Q: The target is a helix-turn-helix domain-containing protein from bacteria. Its sequence is MILEEIMSGESLYLEFKRDIPDKSEKYMKTVVAFANGSGGRIVFGIEDRTHEVIGIEQESVFRVMDGITTAICDSCTPMITPIVSMASITDKIVIIVTIQVGGQRPYYITAKGKENGTYIRVSGTTRPADPFVL
The starting binder is GSSSRQERILRIIMLIIFLQDRGFFDKEIQKLLAEIMKATDKEELNKLFKELIEAVENDPEAKEIVEKVYEEFIKQ

Predicted starting complex, target first:
């Protein structure tokens, strides 16, 4: 995270999620969108609208981090290798998933195929994209 | 206003993540960051941020970022 990202507060590079969704596809759209764009971070354990730090259950943190890593590595074409880390905020643990900008665009969700699985980040939203104009 | 407070909280969260990414895990800094998240008094926030700037002074990039967040979102 660089000075410009912090000072702008732009959600082009950052997405908060209160919980880890049961289905990884719910965050996988944003993963490929960051890879197709300028990179970014997904932070699990923070309420999106209020910025309340909810945290992730300490007993499950390691398992959740491993699960996210595996899901991302297995679900994207070309392959995306995330950097998955944790941070402590107000005695609560959050999980940070860092996606670097991809060098082999277009990136897409493998199971959805290139035409249906390509996404881009537009400001603070993840949107479907045409893979042939990336 | 409430949007100003939310903007401040957002930048403090981003700053915490940044500092931990750079290896600032020691108890002194973690305690400062926790107090900054809880503080509601402007004079208390100013004091805590000056302590944080001192705590990171040996990392010029971290110091610059903490100083700019302080100047833009905290000092006023």
């Amino acid at each position: 995270m660089i000075l410009e990202e912090i000072m702008s507060g732009e959600s082009l590079y950052l997405e908060f999620k209160r919980d880890i969704p049961d289905k990884s596809e719910k965050y996988m759209k944003t993963v490929v969108a960051f890879a197709n764009g300028s990179g970014g971070r997904i932070v699990f354990g923070i309420e999106d609208r209020t910025h309340e730090v909810i945290g992730i259950e300490q007993e499950s943190v390691f398992r959740v981090m491993d699960g996210i890593t595996t899901a991302i590595c297995d679900s994207c074409t070309p392959m995306i290798t995330p950097i998955v880390s944790m941070a402590s905020i107000t005695d609560k643990i959050v999980i940070i998933v860092t996606i670097q900008v991809g060098g082999q665009r277009p990136y897409y969700i493998t199971a959805k195929g290139k035409e249906n699985g390509t996404y881009i980040r537009v400001s603070g939203t993840t949107r479907p994209a045409d893979p042939f104009v990336l | 206003g409430s949007s100003s407070r939310q903007e401040r909280i957002l930048r403090i969260i981003m700053l915490i993540i940044f500092l931990q990414d750079r290896g600032f895990f020691d108890k002194e800094i973690q305690k400062l960051l926790a107090e900054i998240m809880k503080a509601t008094d402007k004079e208390e926030l100013n004091k805590l941020f000056k302590e944080l700037i001192e705590a990171v002074e040996n990392d010029p990039e971290a110091k610059e970022i903490v100083e700019k967040v302080y100047e833009e979102f905290i000092k006023q």
Structures and outcomes here are all computed by a structure prediction model; nothing is measured in a lab. The first round makes three changes, I16D/I65L/K68P, at one position in helix 1 and two in helix 4. Do they leave the binder's affinity intact?

A: No, predicted affinity drops, so the starting design stays the parent. Binder I16 sits against target I89, and D16 only grazes S88 and I89. L65 moves from target L3 to I6, while P68 keeps L3 but loses M7. A charged D is probably a poor partner for greasy I89, though three changes together can't be told apart.

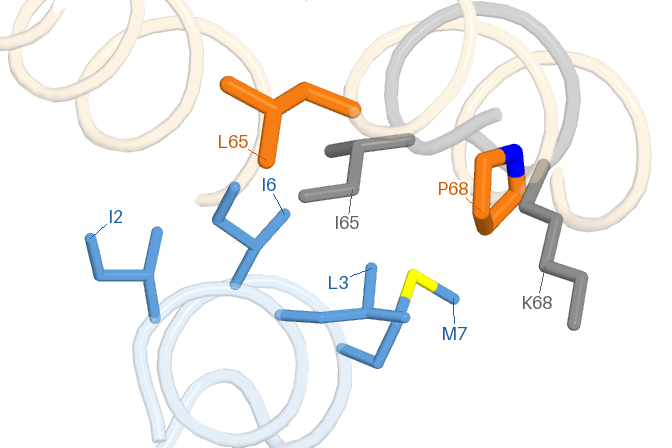
Close-up of K68P and I65L, with the old side chains in gray, the new ones in orange and target residues I2, L3, I6 and M7 in blue. Only one of the repeated predictions is pictured each time, with dashes for its possible hydrogen bonds; some don't hold up in repeat predictions, and the text doesn't count them.

Q: Judge M37A, a single change in helix 2: does binding to the target drop?

A: No, it climbs in the prediction, and M37A becomes the parent. M37 rests on target T90, whereas A37 touches I89. Nearby, binder I9 now reaches T90 and I12 reaches I89, though R11 gives up hydrogen bonds to the backbone of target I6 and S8. The smaller side chain may make room for those isoleucines.

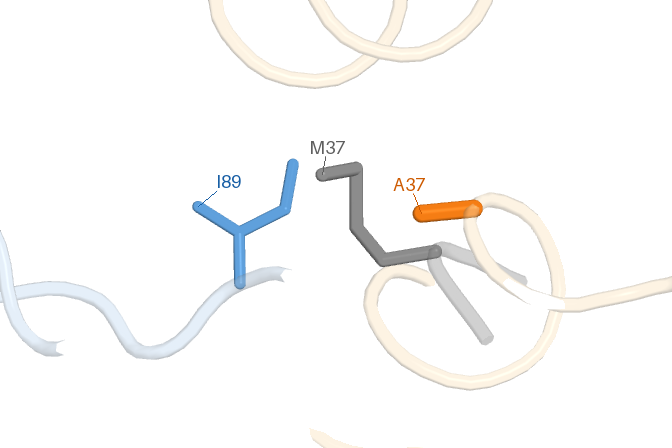
Close-up of M37A, with the old binder laid onto the new pose and target residue I89 drawn.

Q: Next is M14Q, in helix 1. Does it do anything to binding at all?

A: Yes, it weakens it by a large margin, as predicted, and the parent stays. M14 touches target M1, E5, I6, G9 and L14; Q14 keeps only I6. Binder L10 also loses G9, and I12 loses I89. Q is more polar than M, which may matter in this parent, but the contacts alone don't settle why the drop is so big.

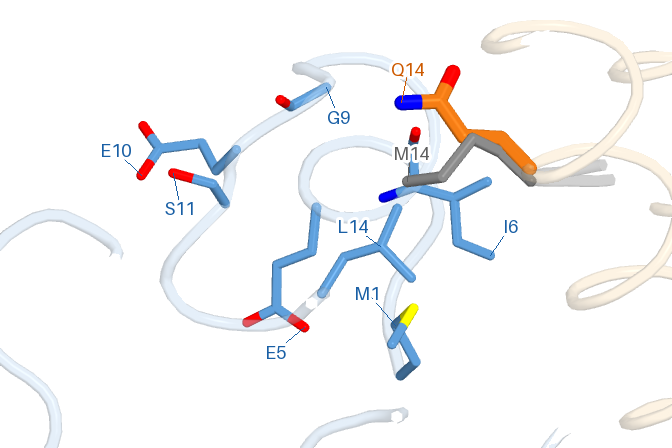
Close-up of M14Q, with target residues M1, E5, I6, G9, E10, S11 and L14 drawn.

Q: Will I16K/I17Q, two neighbouring changes in helix 1, let the binder engage the target more strongly?

A: No, far less strongly, by prediction. The parent is kept. There, I16 lies on target A87, and I17 covers M1, L14, R41 and I96. With K16 and Q17, the model can't place the binder reliably, so no new contacts can be read. A charged and a polar side chain probably fit this largely greasy patch badly, but the round doesn't say which one matters more.

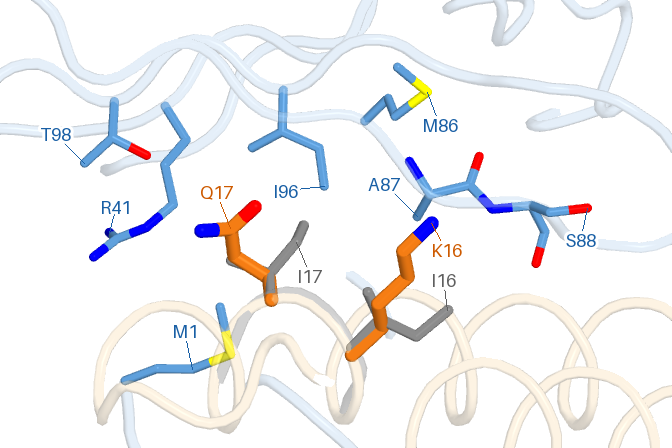
Close-up of I17Q and I16K, with the variant laid onto the earlier design's pose and target residues M1, R41, M86, A87, S88, I96 and T98 drawn.

Q: Does the M14E/K68A/F73L variant, with one change in helix 1 and two in helix 4, enhance binding?

A: No, it reduces predicted binding, again by a lot, and the parent stands. M14 touches a target patch that includes E5, K68 touches L3, and F73 has no lasting contact. The variant's pose is too uncertain to read. E14 would bring a negative charge towards target E5, a likely source of repulsion, but the three effects aren't separated.

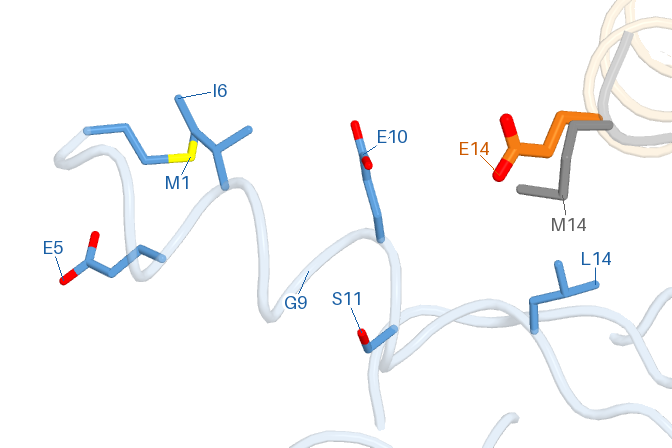
Close-up of M14E, with target residues M1, E5, I6, G9, E10, S11 and L14 drawn.

Q: Label I17F, in helix 1, as gain, loss or neutral.

A: Loss, in the prediction, so the parent remains. F17 keeps I17's contacts with target L14, R41 and I96, and swaps M1 for V43. Around it, though, binder I12 loses I89, I16 loses A87, and Q20 loses its hydrogen bond to S85. In this parent, the bulkier ring may cost more among its neighbours than it earns itself.

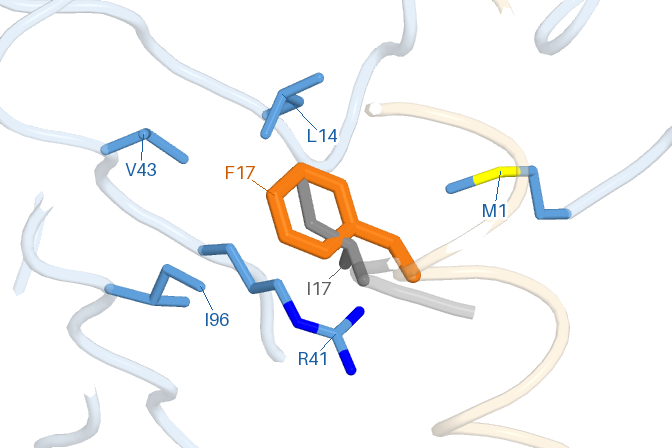
Close-up of I17F, with target residues M1, L14, R41, V43 and I96 drawn.

Q: Does I74V, in helix 4, leave affinity intact?

A: Yes, predicted affinity is essentially unchanged, and the parent is kept. Neither I74 nor V74 holds a steady contact with the target, so a small trim there has little to disturb.

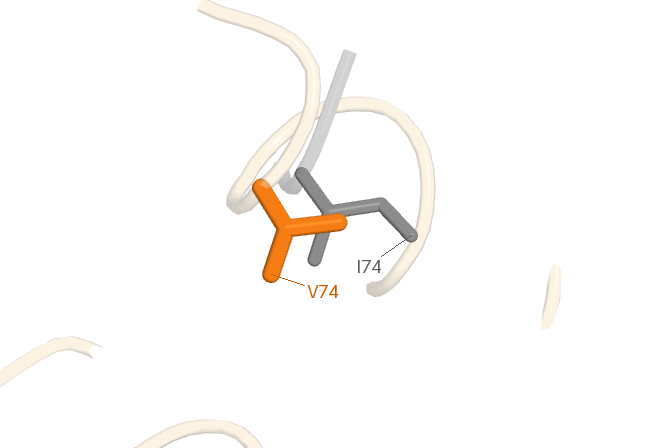
Close-up of I74V, with no target residue close enough to be drawn.

Q: Judge I12T/Q20Y/K68S, two changes in helix 1 and one in helix 4: does binding drop?

A: Yes, the prediction has it dropping, and the parent stays. I12 touches target I89, but T12 has no steady contact. Y20 keeps Q20's hydrogen bond to the backbone of M86 and loses the one to S85. S68 still touches L3, as K68 does. T is more polar than I, so it may suit I89 less well, but the loss belongs to the trio.

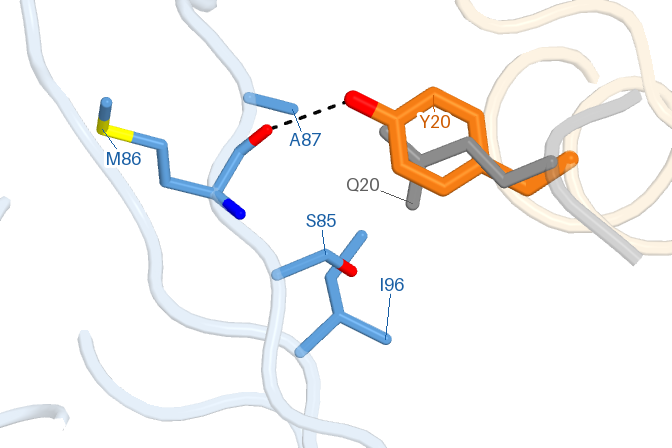
Close-up of Q20Y, with target residues S85, M86, A87 and I96 drawn.

Q: Does L10R, a single change in helix 1, do anything to binding?

A: Yes, it weakens it, according to the model, so the parent holds. L10 nestles against target G9, F16 and H51; R10 keeps only H51. A charged side chain is probably a poor replacement for a greasy one beside F16.

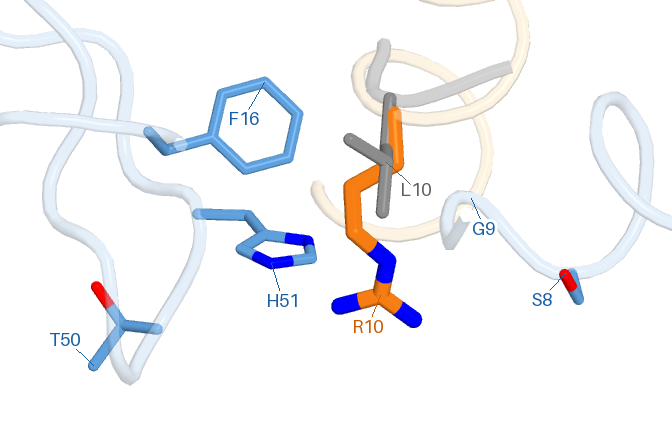
Close-up of L10R, with target residues S8, G9, F16, T50 and H51 drawn.

Q: Will A34N/I65V, one change in helix 2 and one in helix 4, let the binder engage more strongly?

A: Yes, far more strongly, by prediction, and this variant becomes the parent. A34 hardly reaches target S88. N34 hydrogen-bonds to S88 and D91, and to the backbone of I89, T90 and D91. V65 settles on L3, where I65 made only slight contact with L3 and I6. A polar N probably suits this hydrogen-bonding stretch. Its contacts change most, but neither change is tested alone.

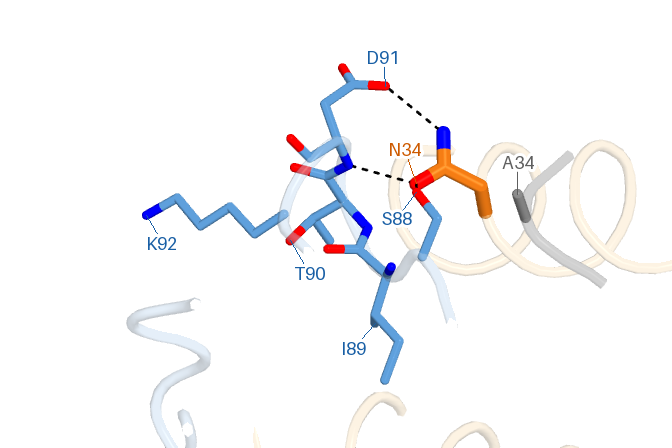
Close-up of A34N, with target residues S88, I89, T90, D91 and K92 drawn.

Q: Does L10F/N34D/E35T, one change in helix 1 and two in helix 2, enhance binding?

A: No, predicted binding is reduced, and the parent stays. F10 keeps L10's contacts and adds target E10 and L14. T35 removes E35's negative charge from near D91, but D34 brings in another and loses N34's hydrogen bond to the D91 side chain. Repulsion between D34 and D91 is a plausible cost, though it can't be isolated here.

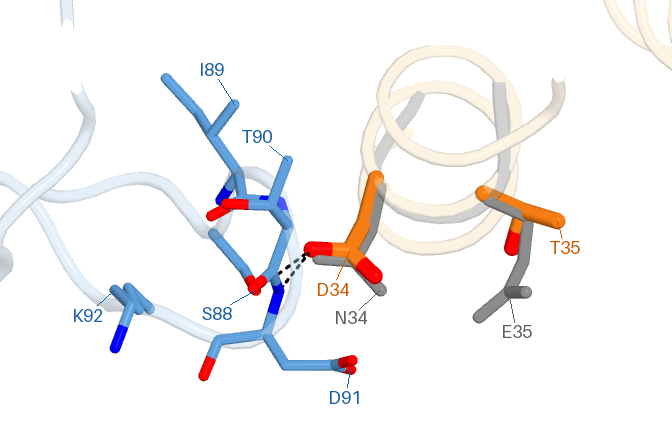
Close-up of N34D and E35T, with target residues S88, I89, T90, D91 and K92 drawn.

Q: Label Q20A/D21F, at the end of helix 1, as gain, loss or neutral.

A: Loss, and a large one in the prediction. The parent is unchanged. Q20 hydrogen-bonds to target S85 and to the backbone of M86; A20 does neither. D21 forms a salt bridge with R41, while F21 merely lies against R41 and I96. Losing that pairing of opposite charges probably hurts, but the two changes share the blame.

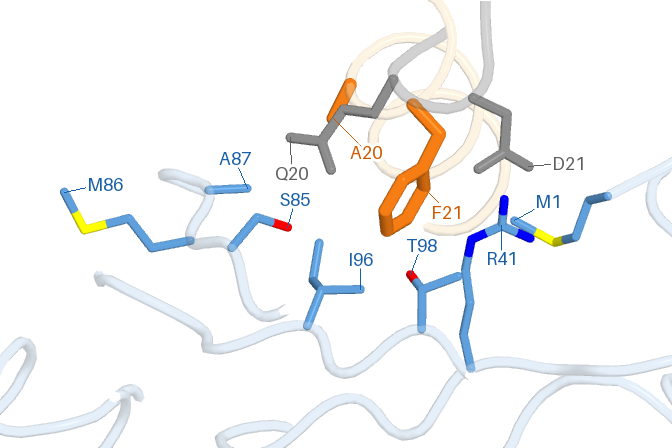
Close-up of D21F and Q20A, with target residues M1, R41, S85, M86, A87, I96 and T98 drawn.

Q: Does I13V/M14Q/F18M, all in helix 1, leave affinity intact?

A: No, predicted affinity increases, and this variant is the new parent. V13 trades target I46 and I89 for L14 and F16. Q14 again keeps only I6, and M18 keeps I6 but loses M1. Elsewhere, binder Q6 touches T50 and its backbone hydrogen-bonds to H51. The smaller V13 may fit well against L14 and F16. M14Q does badly alone in an earlier parent, so its effect seems to depend on its surroundings.

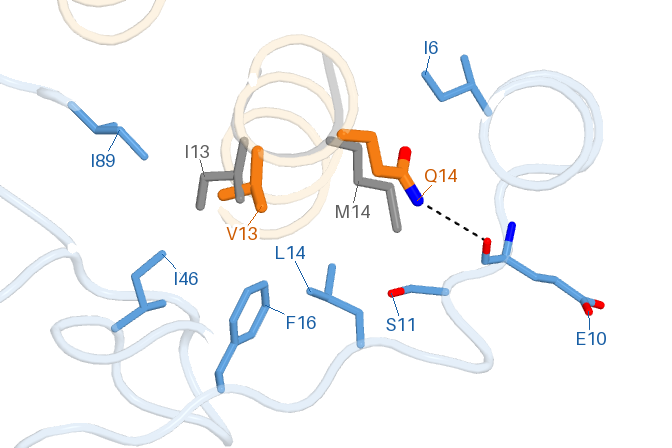
Close-up of M14Q and I13V, with target residues I6, E10, S11, L14, F16, I46 and I89 drawn.

Q: Judge I17F/K68A, in helices 1 and 4: does binding drop?

A: No, it holds about steady in the prediction, and the parent is kept. F17 stays on target R41 and I96 and adds L14 and V43. A68 swaps M7 for L3, while binder V13 loses L14. Gains and losses may simply cancel.

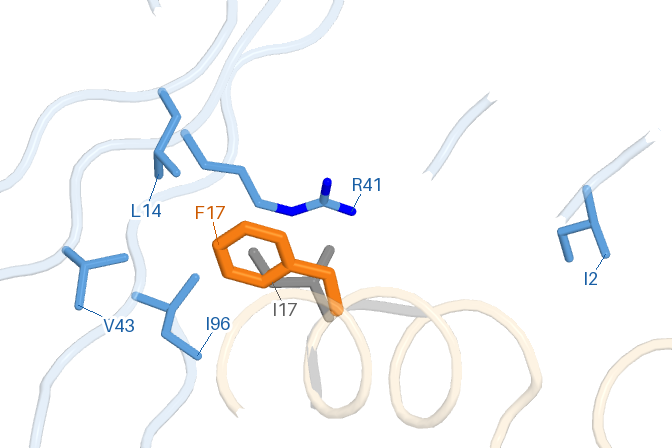
Close-up of I17F, with target residues I2, L14, R41, V43 and I96 drawn.

Q: Does G1S, in the loop at the start of the chain, do anything?

A: Not really; it's predicted to be neutral, and the parent stays. Neither G1 nor S1 has a steady contact with the target.

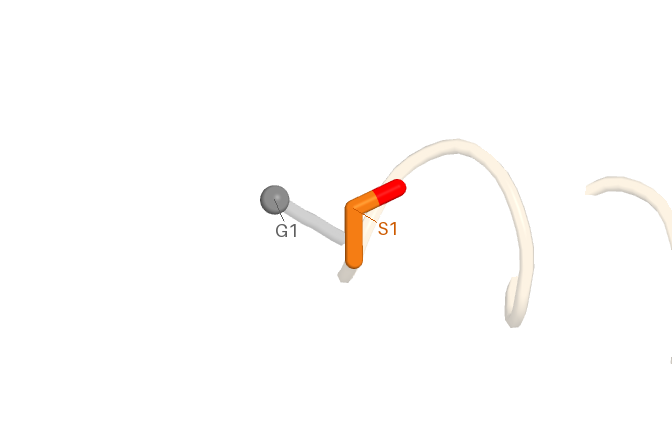
Close-up of G1S, with no target residue close enough to be drawn.

Q: Will I9M/I17M/A37S, two changes in helix 1 and one in helix 2, give stronger engagement?

A: No, less strong, the model predicts, so the parent remains. M9 keeps target V53 but exchanges H51 for I89. M17 adds L14 to R41 and I96, and S37 gains a hydrogen bond to the backbone of T90. Against that, V13 loses L14 and F16, and Q6 loses its backbone bond to H51. Those lost contacts may outweigh the new ones.

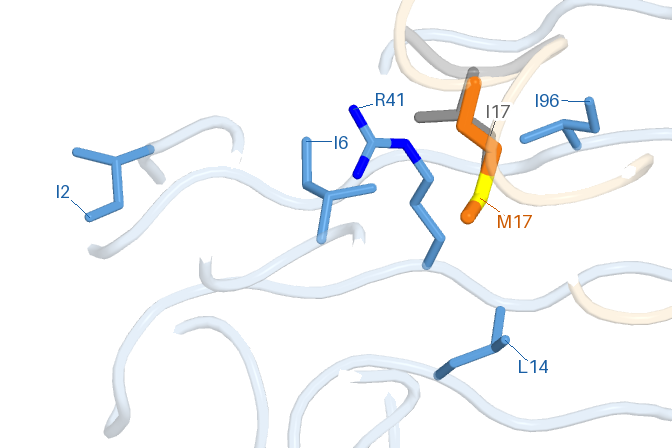
Close-up of I17M, with target residues I2, I6, L14, R41 and I96 drawn.

Q: Label I12V/E64Q, in helices 1 and 4, as gain, loss or neutral.

A: Neutral, by prediction, and the parent is kept. V12 only skims target I89, just as I12 does, and position 64 has no steady contact with either side chain. Little changes where the proteins meet.

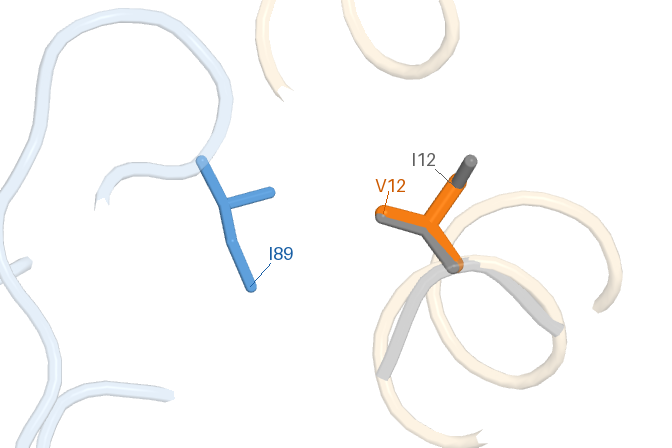
Close-up of I12V, with target residue I89 drawn.

Q: Which design is best overall?

A: The parent that carries M37A, A34N/I65V and I13V/M14Q/F18M. It is predicted to bind far better than the start, with a confidently modelled interface. Its sequence is GSSSRQERILRIVQLIIMLQDRGFFDKEIQKLLNEIAKATDKEELNKLFKELIEAVENDPEAKEVVEKVYEEFIKQ

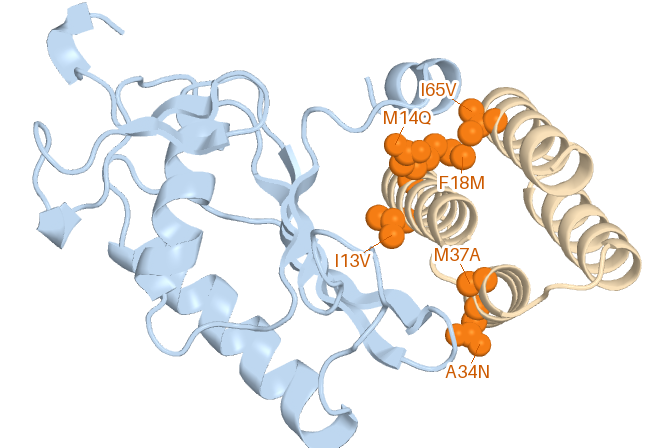
The whole final complex, with the target in pale blue, the binder in pale orange and the side chains that differ from the start as orange spheres.

Q: So what does this target want from a binder?

A: The predictions favor a greasy face on helix 1. Binder I9, L10 and V13 cover target L14, F16, H51 and V53, while I16 and I17 cover A87, I89, R41 and I96. L10R loses on its own, and charged or polar changes at 16 and 17 appear only in losing combinations. Extra bulk at 17 brings no gain: F loses alone and is neutral alongside K68A.

At the end of that helix, Q20 and D21 look worth keeping, for hydrogen bonds to S85 and the backbone of M86 and a salt bridge with R41. Changes there lose, but always in company.

On helix 2, a small A37 is favored over M. N34 suits the polar stretch from S88 to D91, and K38 pairs its positive charge with D91. Adding an acid near D91 looks risky, though N34D is never tested alone.

Position 14 depends on context: Q loses alone in one parent and belongs to a winning trio in another, while E appears only in a heavy loss. On helix 4, V65 and K68 add contacts with L3, I6 and M7, but their own share of the effect stays unresolved. Positions without steady contact, such as 1 and 74, offer little to gain from the swaps tried.